The target was a HicB family protein from Bacillota.

Target sequence: MISSLMEYNGYHAKVEFDQEDQIFIGLVLGINDSLNFHGESVKELTQSMHDCIDNYFDYCKKIGKEPERDFHKA

Starting nanobody, numbered sequentially rather than by an antibody scheme: ELQLVESGGGLVQAGGSLTVSCAASGRTGVIVRMGWSRQAPGKERELVAVISRKGRTDYADTVKGRFTISRDNAKNTLYLQMNSLKPEDTAMYYCAAVNNASDDFDYWGQGTQVTVSG

Backbone model:
Amino acid sequence: MISSLMEYNGYHAKVEFDQEDQIFIGLVLGINDSLNFHGESVKELTQSMHDCIDNYFDYCKKIGKEPERDFHKA
Amino acid sequence: ELQLVESGGGLVQAGGSLTVSCAASGRTGVIVRMGWSRQAPGKERELVAVISRKGRTDYADTVKGRFTISRDNAKNTLYLQMNSLKPEDTAMYYCAAVNNASDDFDYWGQGTQVTVSG
């Protein structure tokens, strides 16, 4: 089940811990596009989420695609 | 979508060396773990080597000391250097990856054939 959620710009992400490398992995929920990010601290992870989502918007604009939104909010 | 494409396979003499490569493309994101598996005809796929994002490795006993896995995170490319090859190493070699903390691989390439003769 979801253990923690982060939010940015209308997106939600769950956080998993990769025990082998001792890093956090953030996974954006509710969309078909695969968006993930990582960090070793809450601060680093938060910055990575913002960068990941901002880059996704830039990518979508570049190729003429509407960014996907969380399907749970339909 | 993460896509994996292997290359570098071929025919090599026993005792020889070969490097196979795997390029990850598409929307790759953070690739947490990558690995190589192999499958000989009529056998189940066998995990050969695994590498974490920070470079921690693990190898099947049958290849330890002979094979070296490495990855270039900036290029999202995975390598397997195979030395002291034996006929038993003959197989289709598959690149694998996962983009979450799971122990299971979710993404697989089409494979590249390695054939060791002699």

Nothing was measured experimentally; all structures and binding effects were predicted by computation.

## Variant 1: p.Asn99Arg

The CDR3 change p.Asn99Arg lowered predicted affinity relative to the start, which remained the working design. Asn99 had hydrogen-bonded to target Ser34 and, through its backbone, to target Asn36. The variant could not be placed reliably on the target, so the cause was unclear.

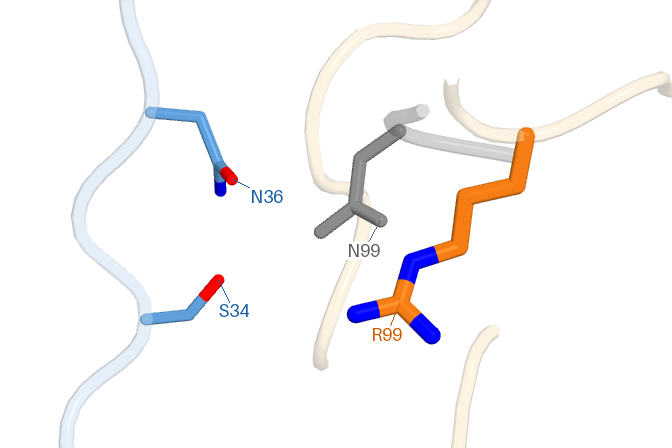
The p.Asn99Arg change beside target Ser34 and Asn36, with the old side chain gray, the new one orange and target residues blue. Each close-up shows one of several predicted models, with close polar atoms joined by dashes; the discussion ignores those that don't recur across predictions.

## Variant 2: p.Lys54Leu and p.Asn99Arg

Pairing p.Lys54Leu with p.Asn99Arg was inferior by the score. In CDR2, Lys54 had hydrogen-bonded to target Asp21 and formed a salt bridge with target Glu40. Leucine cannot supply that charge, but the binding geometry was uncertain, and p.Asn99Arg alone had already been unfavorable.

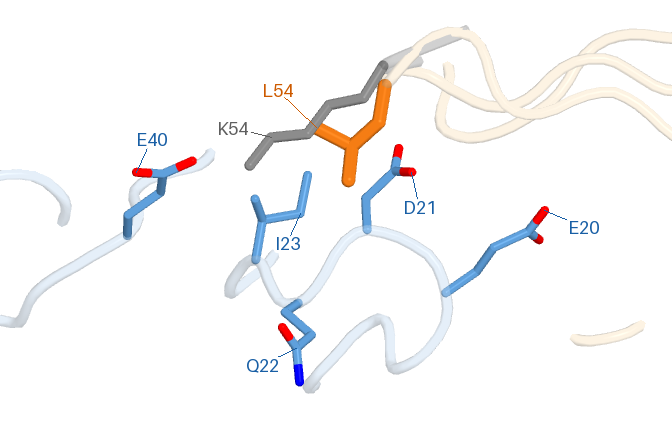
The p.Lys54Leu change, overlaid on the earlier pose, near target Asp21, Ile23 and Glu40.

## Variant 3: p.Val30Thr and p.Asn99His

Predicted affinity was far lower with p.Val30Thr and p.Asn99His. Val30 in CDR1 had rested against target strand residues Asn36, Phe37 and His38. The more polar threonine may suit that surface poorly, although no dependable complex emerged and neither change was tested alone.

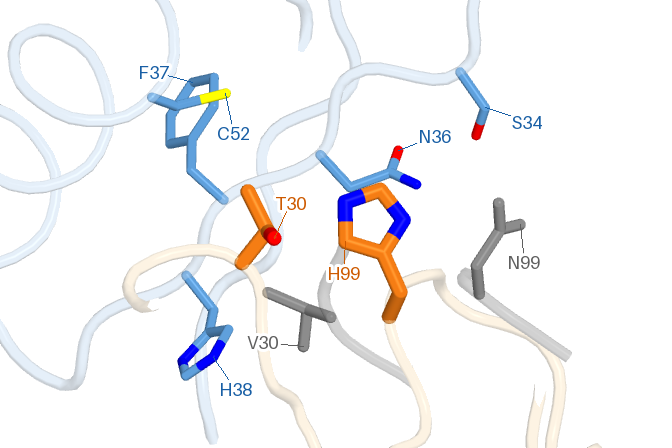
The p.Val30Thr and p.Asn99His changes with target Ser34, Asn36, Phe37 and His38.

## Variant 4: p.Asp58Arg

The CDR2 change p.Asp58Arg raised predicted affinity and entered the working design. Asp58 had made no persistent contact, whereas Arg58 formed a salt bridge with target Glu20. Binder Arg56 also gained one with target Asp21. Reversing the charge probably made CDR2 a better complement to this acidic loop.

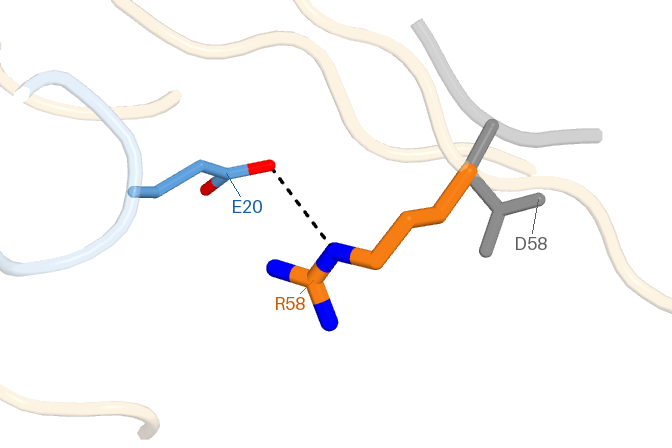
The p.Asp58Arg change beside target Glu20.

## Variant 5: p.Ala101Val and p.Ser102Asn

Together, p.Ala101Val and p.Ser102Asn were inferior to the working design by the score. Val101 kept alanine's packing against target Glu16 and Asp18 and reached target Ile25, but lost the backbone hydrogen bond to Glu16. Asn102 lost serine's marginal contact with that glutamate. The added packing may not have repaid the missing bond.

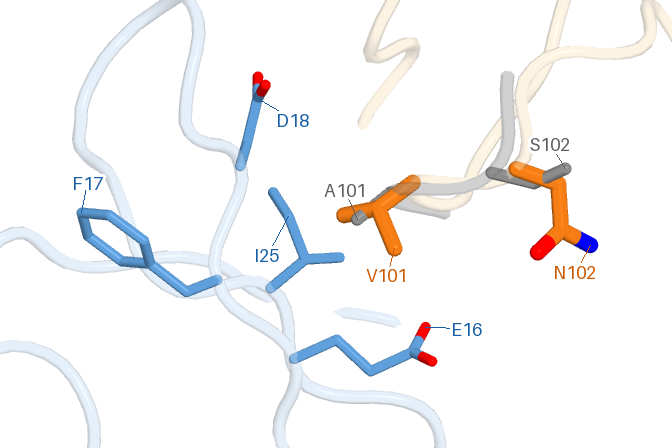
The p.Ala101Val and p.Ser102Asn changes with target Glu16, Asp18 and Ile25.

## Variant 6: p.Asn100Gln

With p.Asn100Gln, predicted affinity was essentially unchanged, and the working design was kept. Asn100 had grazed target Glu16 and Ile25. The longer glutamine also brushed target Lys14 and Leu27, but apparently added no substantial interaction.

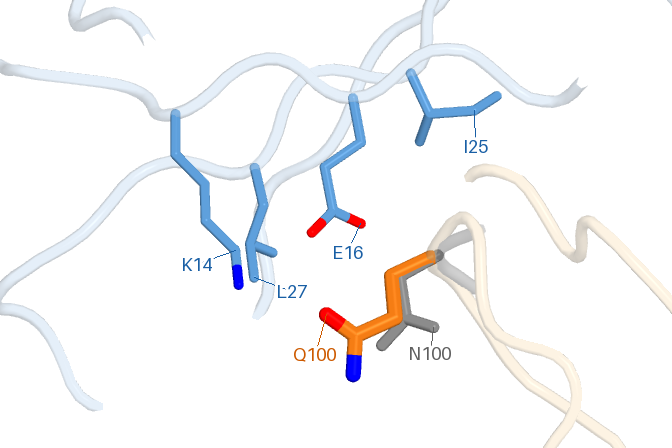
The p.Asn100Gln change among target Lys14, Glu16, Ile25 and Leu27.

## Variant 7: p.Arg53Lys and p.Arg58Gly

Combining p.Arg53Lys with p.Arg58Gly gave lower predicted affinity. Lys53 preserved the backbone hydrogen bond to target Asp21 and added packing against target His38. Target Glu20, however, lost its salt bridges with binder Arg58 and Arg33 and its packing with binder Ser52, which plausibly outweighed that addition.

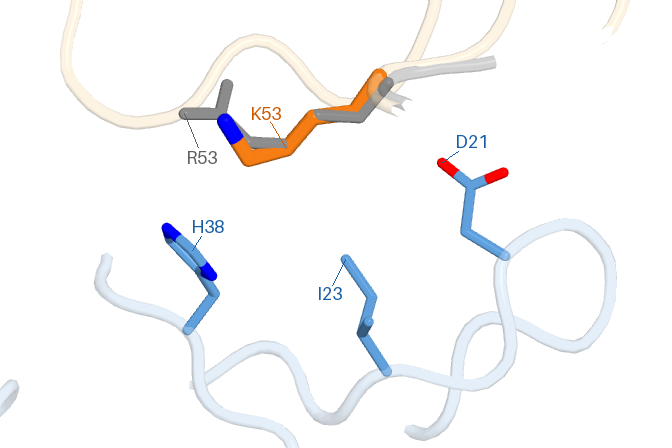
The p.Arg53Lys change near target Asp21, Ile23 and His38.

## Variant 8: p.Arg27Lys and p.Val32Asn

The CDR1 pair p.Arg27Lys and p.Val32Asn proved inferior by the score. In the working design, Arg27 had formed a salt bridge with target Asp33; Lys27 instead hydrogen-bonded to target Asn36. Asn32 stayed against target Ile25 and added a hydrogen bond to target Asp18. Binder Val30 lost its packing along target Asn36 to His38, suggesting that the new contacts were a poor exchange.

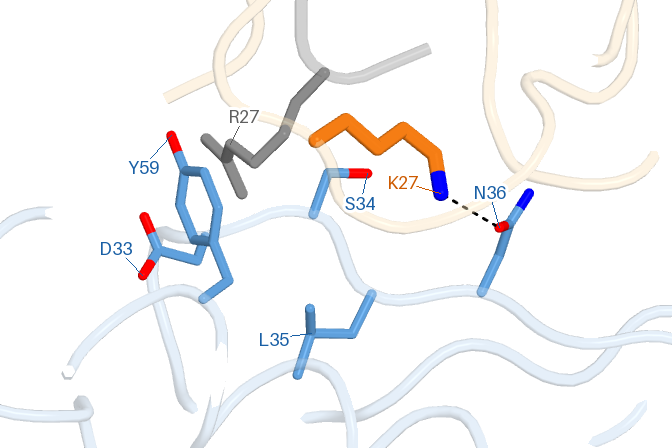
The p.Arg27Lys change with target Asp33, Ser34, Asn36 and Tyr59.

## Variant 9: p.Arg53Leu and p.Asn99Leu

The changes p.Arg53Leu and p.Asn99Leu left predicted affinity about level and were not retained. Both leucines kept the backbone hydrogen bonds, to target Asp21 and Asn36 respectively. Leu53 gained packing against target His38, perhaps offsetting losses that included the bond from Asn99 to target Ser34 and the salt bridge from binder Arg27 to target Asp33.

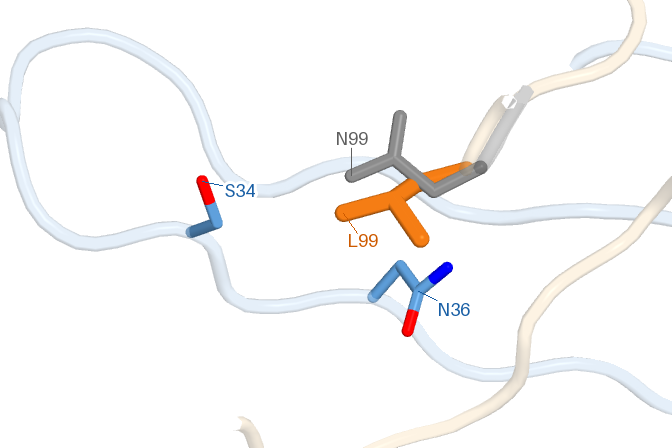
The p.Asn99Leu change beside target Ser34 and Asn36.

## Variant 10: p.Asn99Asp

By the score, p.Asn99Asp was inferior. Aspartate kept the hydrogen bonds to target Ser34 and Asn36, so the contacts did not explain the result. An added negative charge may be unwelcome near this largely acidic surface.

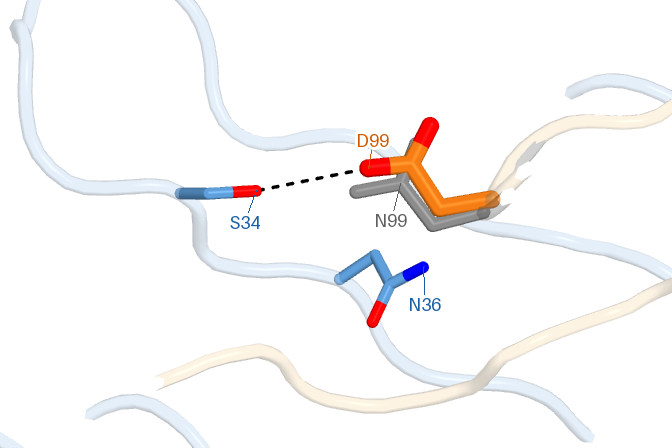
The p.Asn99Asp change beside target Ser34 and Asn36.

## Variant 11: p.Lys54Arg and p.Arg58Asn

Much lower predicted affinity followed p.Lys54Arg and p.Arg58Asn. The original residues had formed salt bridges with target Glu40 and Glu20 respectively, and their replacements could not be positioned with confidence. Lost charge at binder position 58 or added bulk at 54 could have contributed.

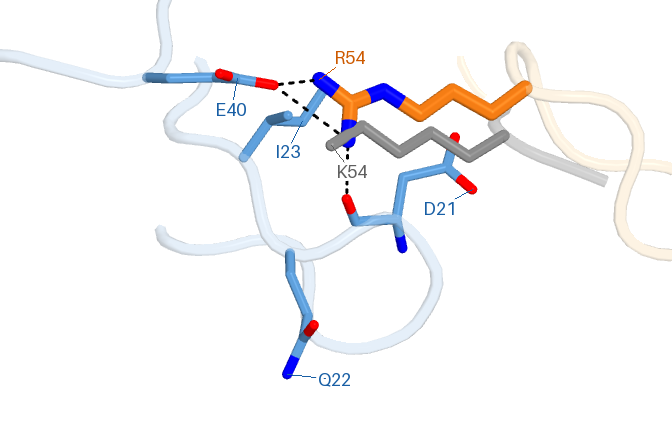
The p.Lys54Arg change near target Asp21, Ile23 and Glu40.

## Variant 12: p.Ser52Leu

The single change p.Ser52Leu was far inferior by the score. Ser52 had lain against target Glu20 while hydrogen-bonding to target Asp21. No reliable complex was obtained, but leucine lacks the hydroxyl and was probably too large for a site so close to the loop.

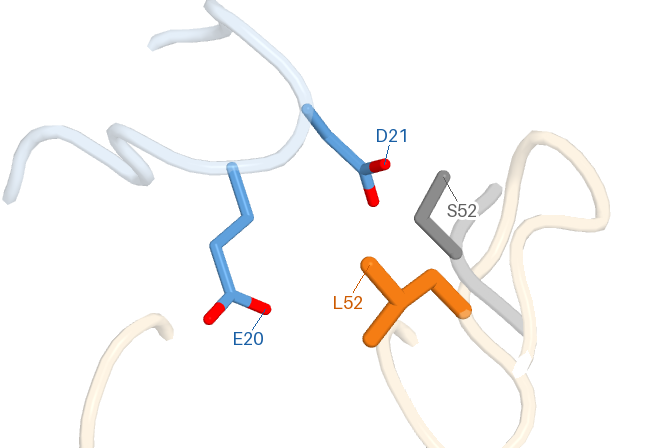
The p.Ser52Leu change beside target Glu20 and Asp21.

## Variant 13: p.Gly29Ala and p.Arg56Gly

Introducing p.Gly29Ala and p.Arg56Gly lowered predicted affinity. Ala29, like glycine, only skimmed target Asn36. Gly56 gave up arginine's hydrogen bond and packing with target Glu20 and its salt bridge with target Asp21, while binder Arg27 shifted from target Asp33 to Tyr59. The losses at the acidic loop seemed the likelier cause, although the changes were not separated.

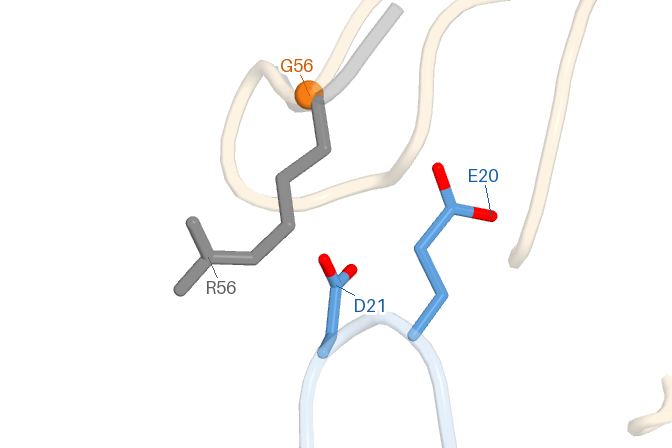
The p.Arg56Gly change beside target Glu20 and Asp21.

## Variant 14: p.Arg58Glu

With p.Arg58Glu, predicted affinity was far lower. The binding mode was unresolved, but glutamate would replace the salt bridge to target Glu20 with likely repulsion. This reading agreed with the advantage of arginine over aspartate in variant 4.

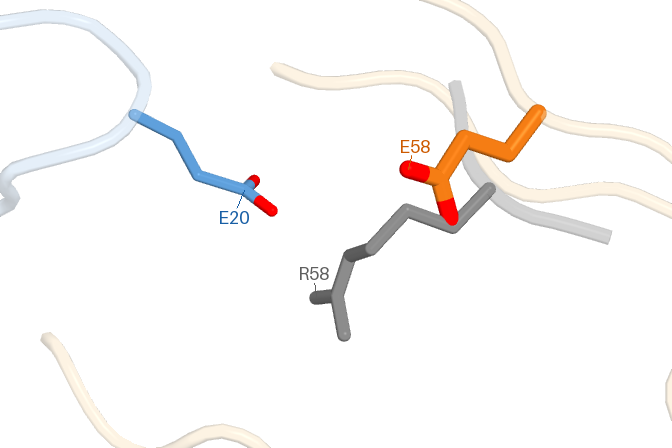
The p.Arg58Glu change beside target Glu20.

## Variant 15: p.Asn99Leu and p.Asn100Arg

The variant carrying p.Asn99Leu and p.Asn100Arg was superior by the score and became the working design. Arg100 replaced glancing contacts with packing against target Glu16 and Leu27 and a salt bridge to Glu16, despite the nearby positive charge of target Lys14. Leu99 kept only the backbone bond to target Asn36, while binder Tyr107 took up a hydrogen bond to target Ser34. The salt bridge plausibly helped, but its effect was not isolated.

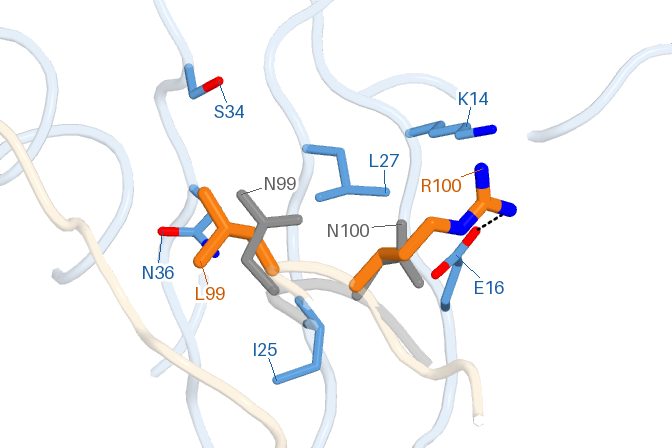
The p.Asn100Arg and p.Asn99Leu changes with target Lys14, Glu16, Leu27, Ser34 and Asn36.

## Variant 16: p.Arg27Met and p.Ser52Asn

Against the new working design, p.Arg27Met with p.Ser52Asn was far inferior by the score. Met27 lay against target Ser34, whereas arginine had reached target Tyr59. Asn52 hydrogen-bonded to target Glu20 as well as Asp21, yet binder Arg53 lost its backbone bond to Asp21, and binder Val30 its packing with target Asn36 and Phe37. Both binder loops may have been displaced.

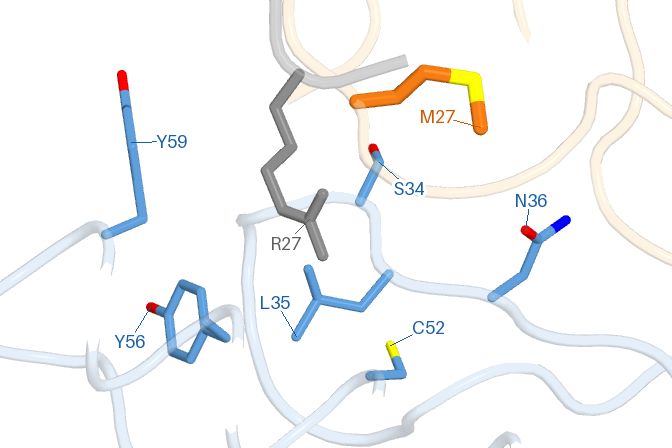
The p.Arg27Met change near target Ser34, Tyr56 and Tyr59.

## Variant 17: p.Arg53Leu and p.Leu99Arg

Predicted affinity was higher with p.Arg53Leu and p.Leu99Arg, and both were carried forward. Leu53 retained the backbone bond to target Asp21 and added packing against target His38. Arg99 kept the backbone bond to target Asn36 and added hydrogen bonds to it and to target Ser34, which lost its bond with binder Tyr107. Because Arg99 had been unfavorable in variant 1, any benefit from it probably depended on the other changes now present.

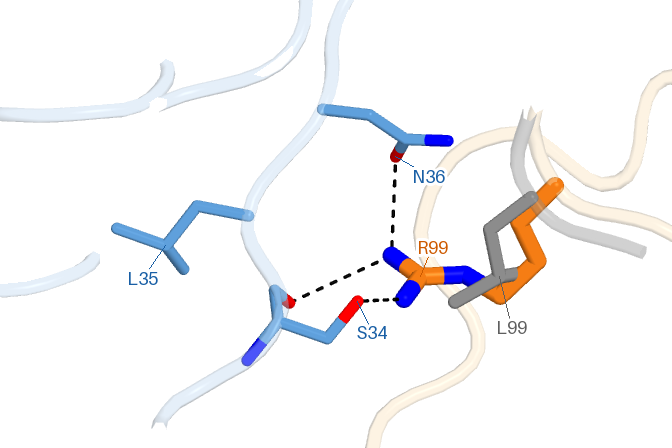
The p.Leu99Arg change with target Ser34, Leu35 and Asn36.

## Variant 18: p.Arg27Phe and p.Ser52Lys

The pair p.Arg27Phe and p.Ser52Lys gave much lower predicted affinity. Arg27 had rested against target Ser34 and Tyr56, whereas phenylalanine scarcely reached Ser34. Lys52 formed salt bridges with target Asp18 and Glu20 but lacked serine's hydrogen bond to target Asp21. Binder Arg33 lost its own bridge to Asp18, and binder Val30 lost packing, so the new charge pairs apparently came at the expense of existing contacts.

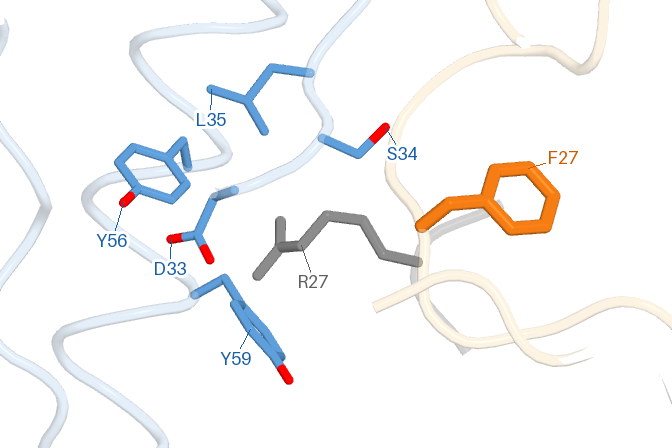
The p.Arg27Phe change near target Ser34, Tyr56 and Tyr59.

## Variant 19: p.Ser52Asn

On its own, p.Ser52Asn was far inferior by the score. No trustworthy model showed what replaced serine's contacts with target Glu20 and Asp21. Every variant with a larger residue here, whether nonpolar, polar or charged, had fared poorly, suggesting a limit on size.

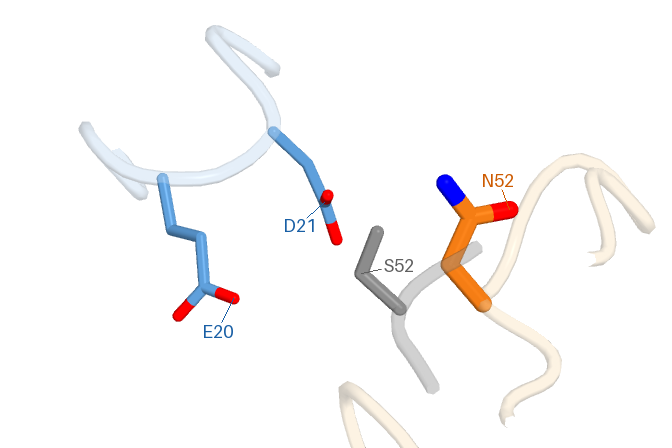
The p.Ser52Asn change beside target Glu20 and Asp21.

## The final design and the target's preferences

The best design was variant 17, which differed from the start by p.Arg53Leu, p.Asp58Arg, p.Asn99Arg and p.Asn100Arg. It was far superior to the start by the score, and its interface was predicted with moderate confidence.

Final sequence: ELQLVESGGGLVQAGGSLTVSCAASGRTGVIVRMGWSRQAPGKERELVAVISLKGRTRYADTVKGRFTISRDNAKNTLYLQMNSLKPEDTAMYYCAAVRRASDDFDYWGQGTQVTVSG

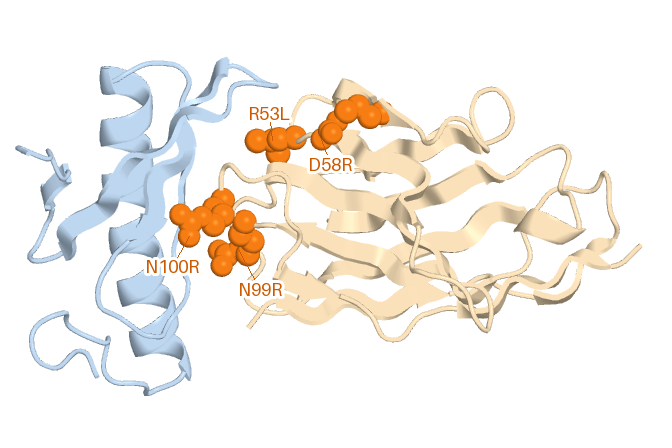
The final complex, with the target pale blue, the binder pale orange and side chains differing from the start as orange spheres.

The predictions favored well-placed positive charge facing the target's acidic residues. Binder Arg33 paired with target Asp18 and Glu20, and binder Lys54, Arg56, Arg58 and Arg100 paired with target Glu40, Asp21, Glu20 and Glu16 respectively. The evidence was clearest at position 58, where single changes favored arginine over both acidic residues. Amid these charges, binder position 52 was best served by a small, hydrogen-bonding serine.

Along the target's strands, the favored design used nonpolar binder residues: Val30 against target Asn36 to His38, Val32 against target Ile25, Leu53 against target His38, and a compact Ala101 whose backbone bonded to target Glu16. It also kept Arg27 and placed Arg99 beside target Ser34 and Asn36, although Arg99 was favored only in combination.

The predictions argued against enlarging binder Ser52, placing acidic residues at binder positions 58 or 99, and, less directly, removing the charges at 54 and 56. They also disfavored variants that gained contacts while giving up the packing of Val30 or the backbone hydrogen bonds of binder positions 53 and 101.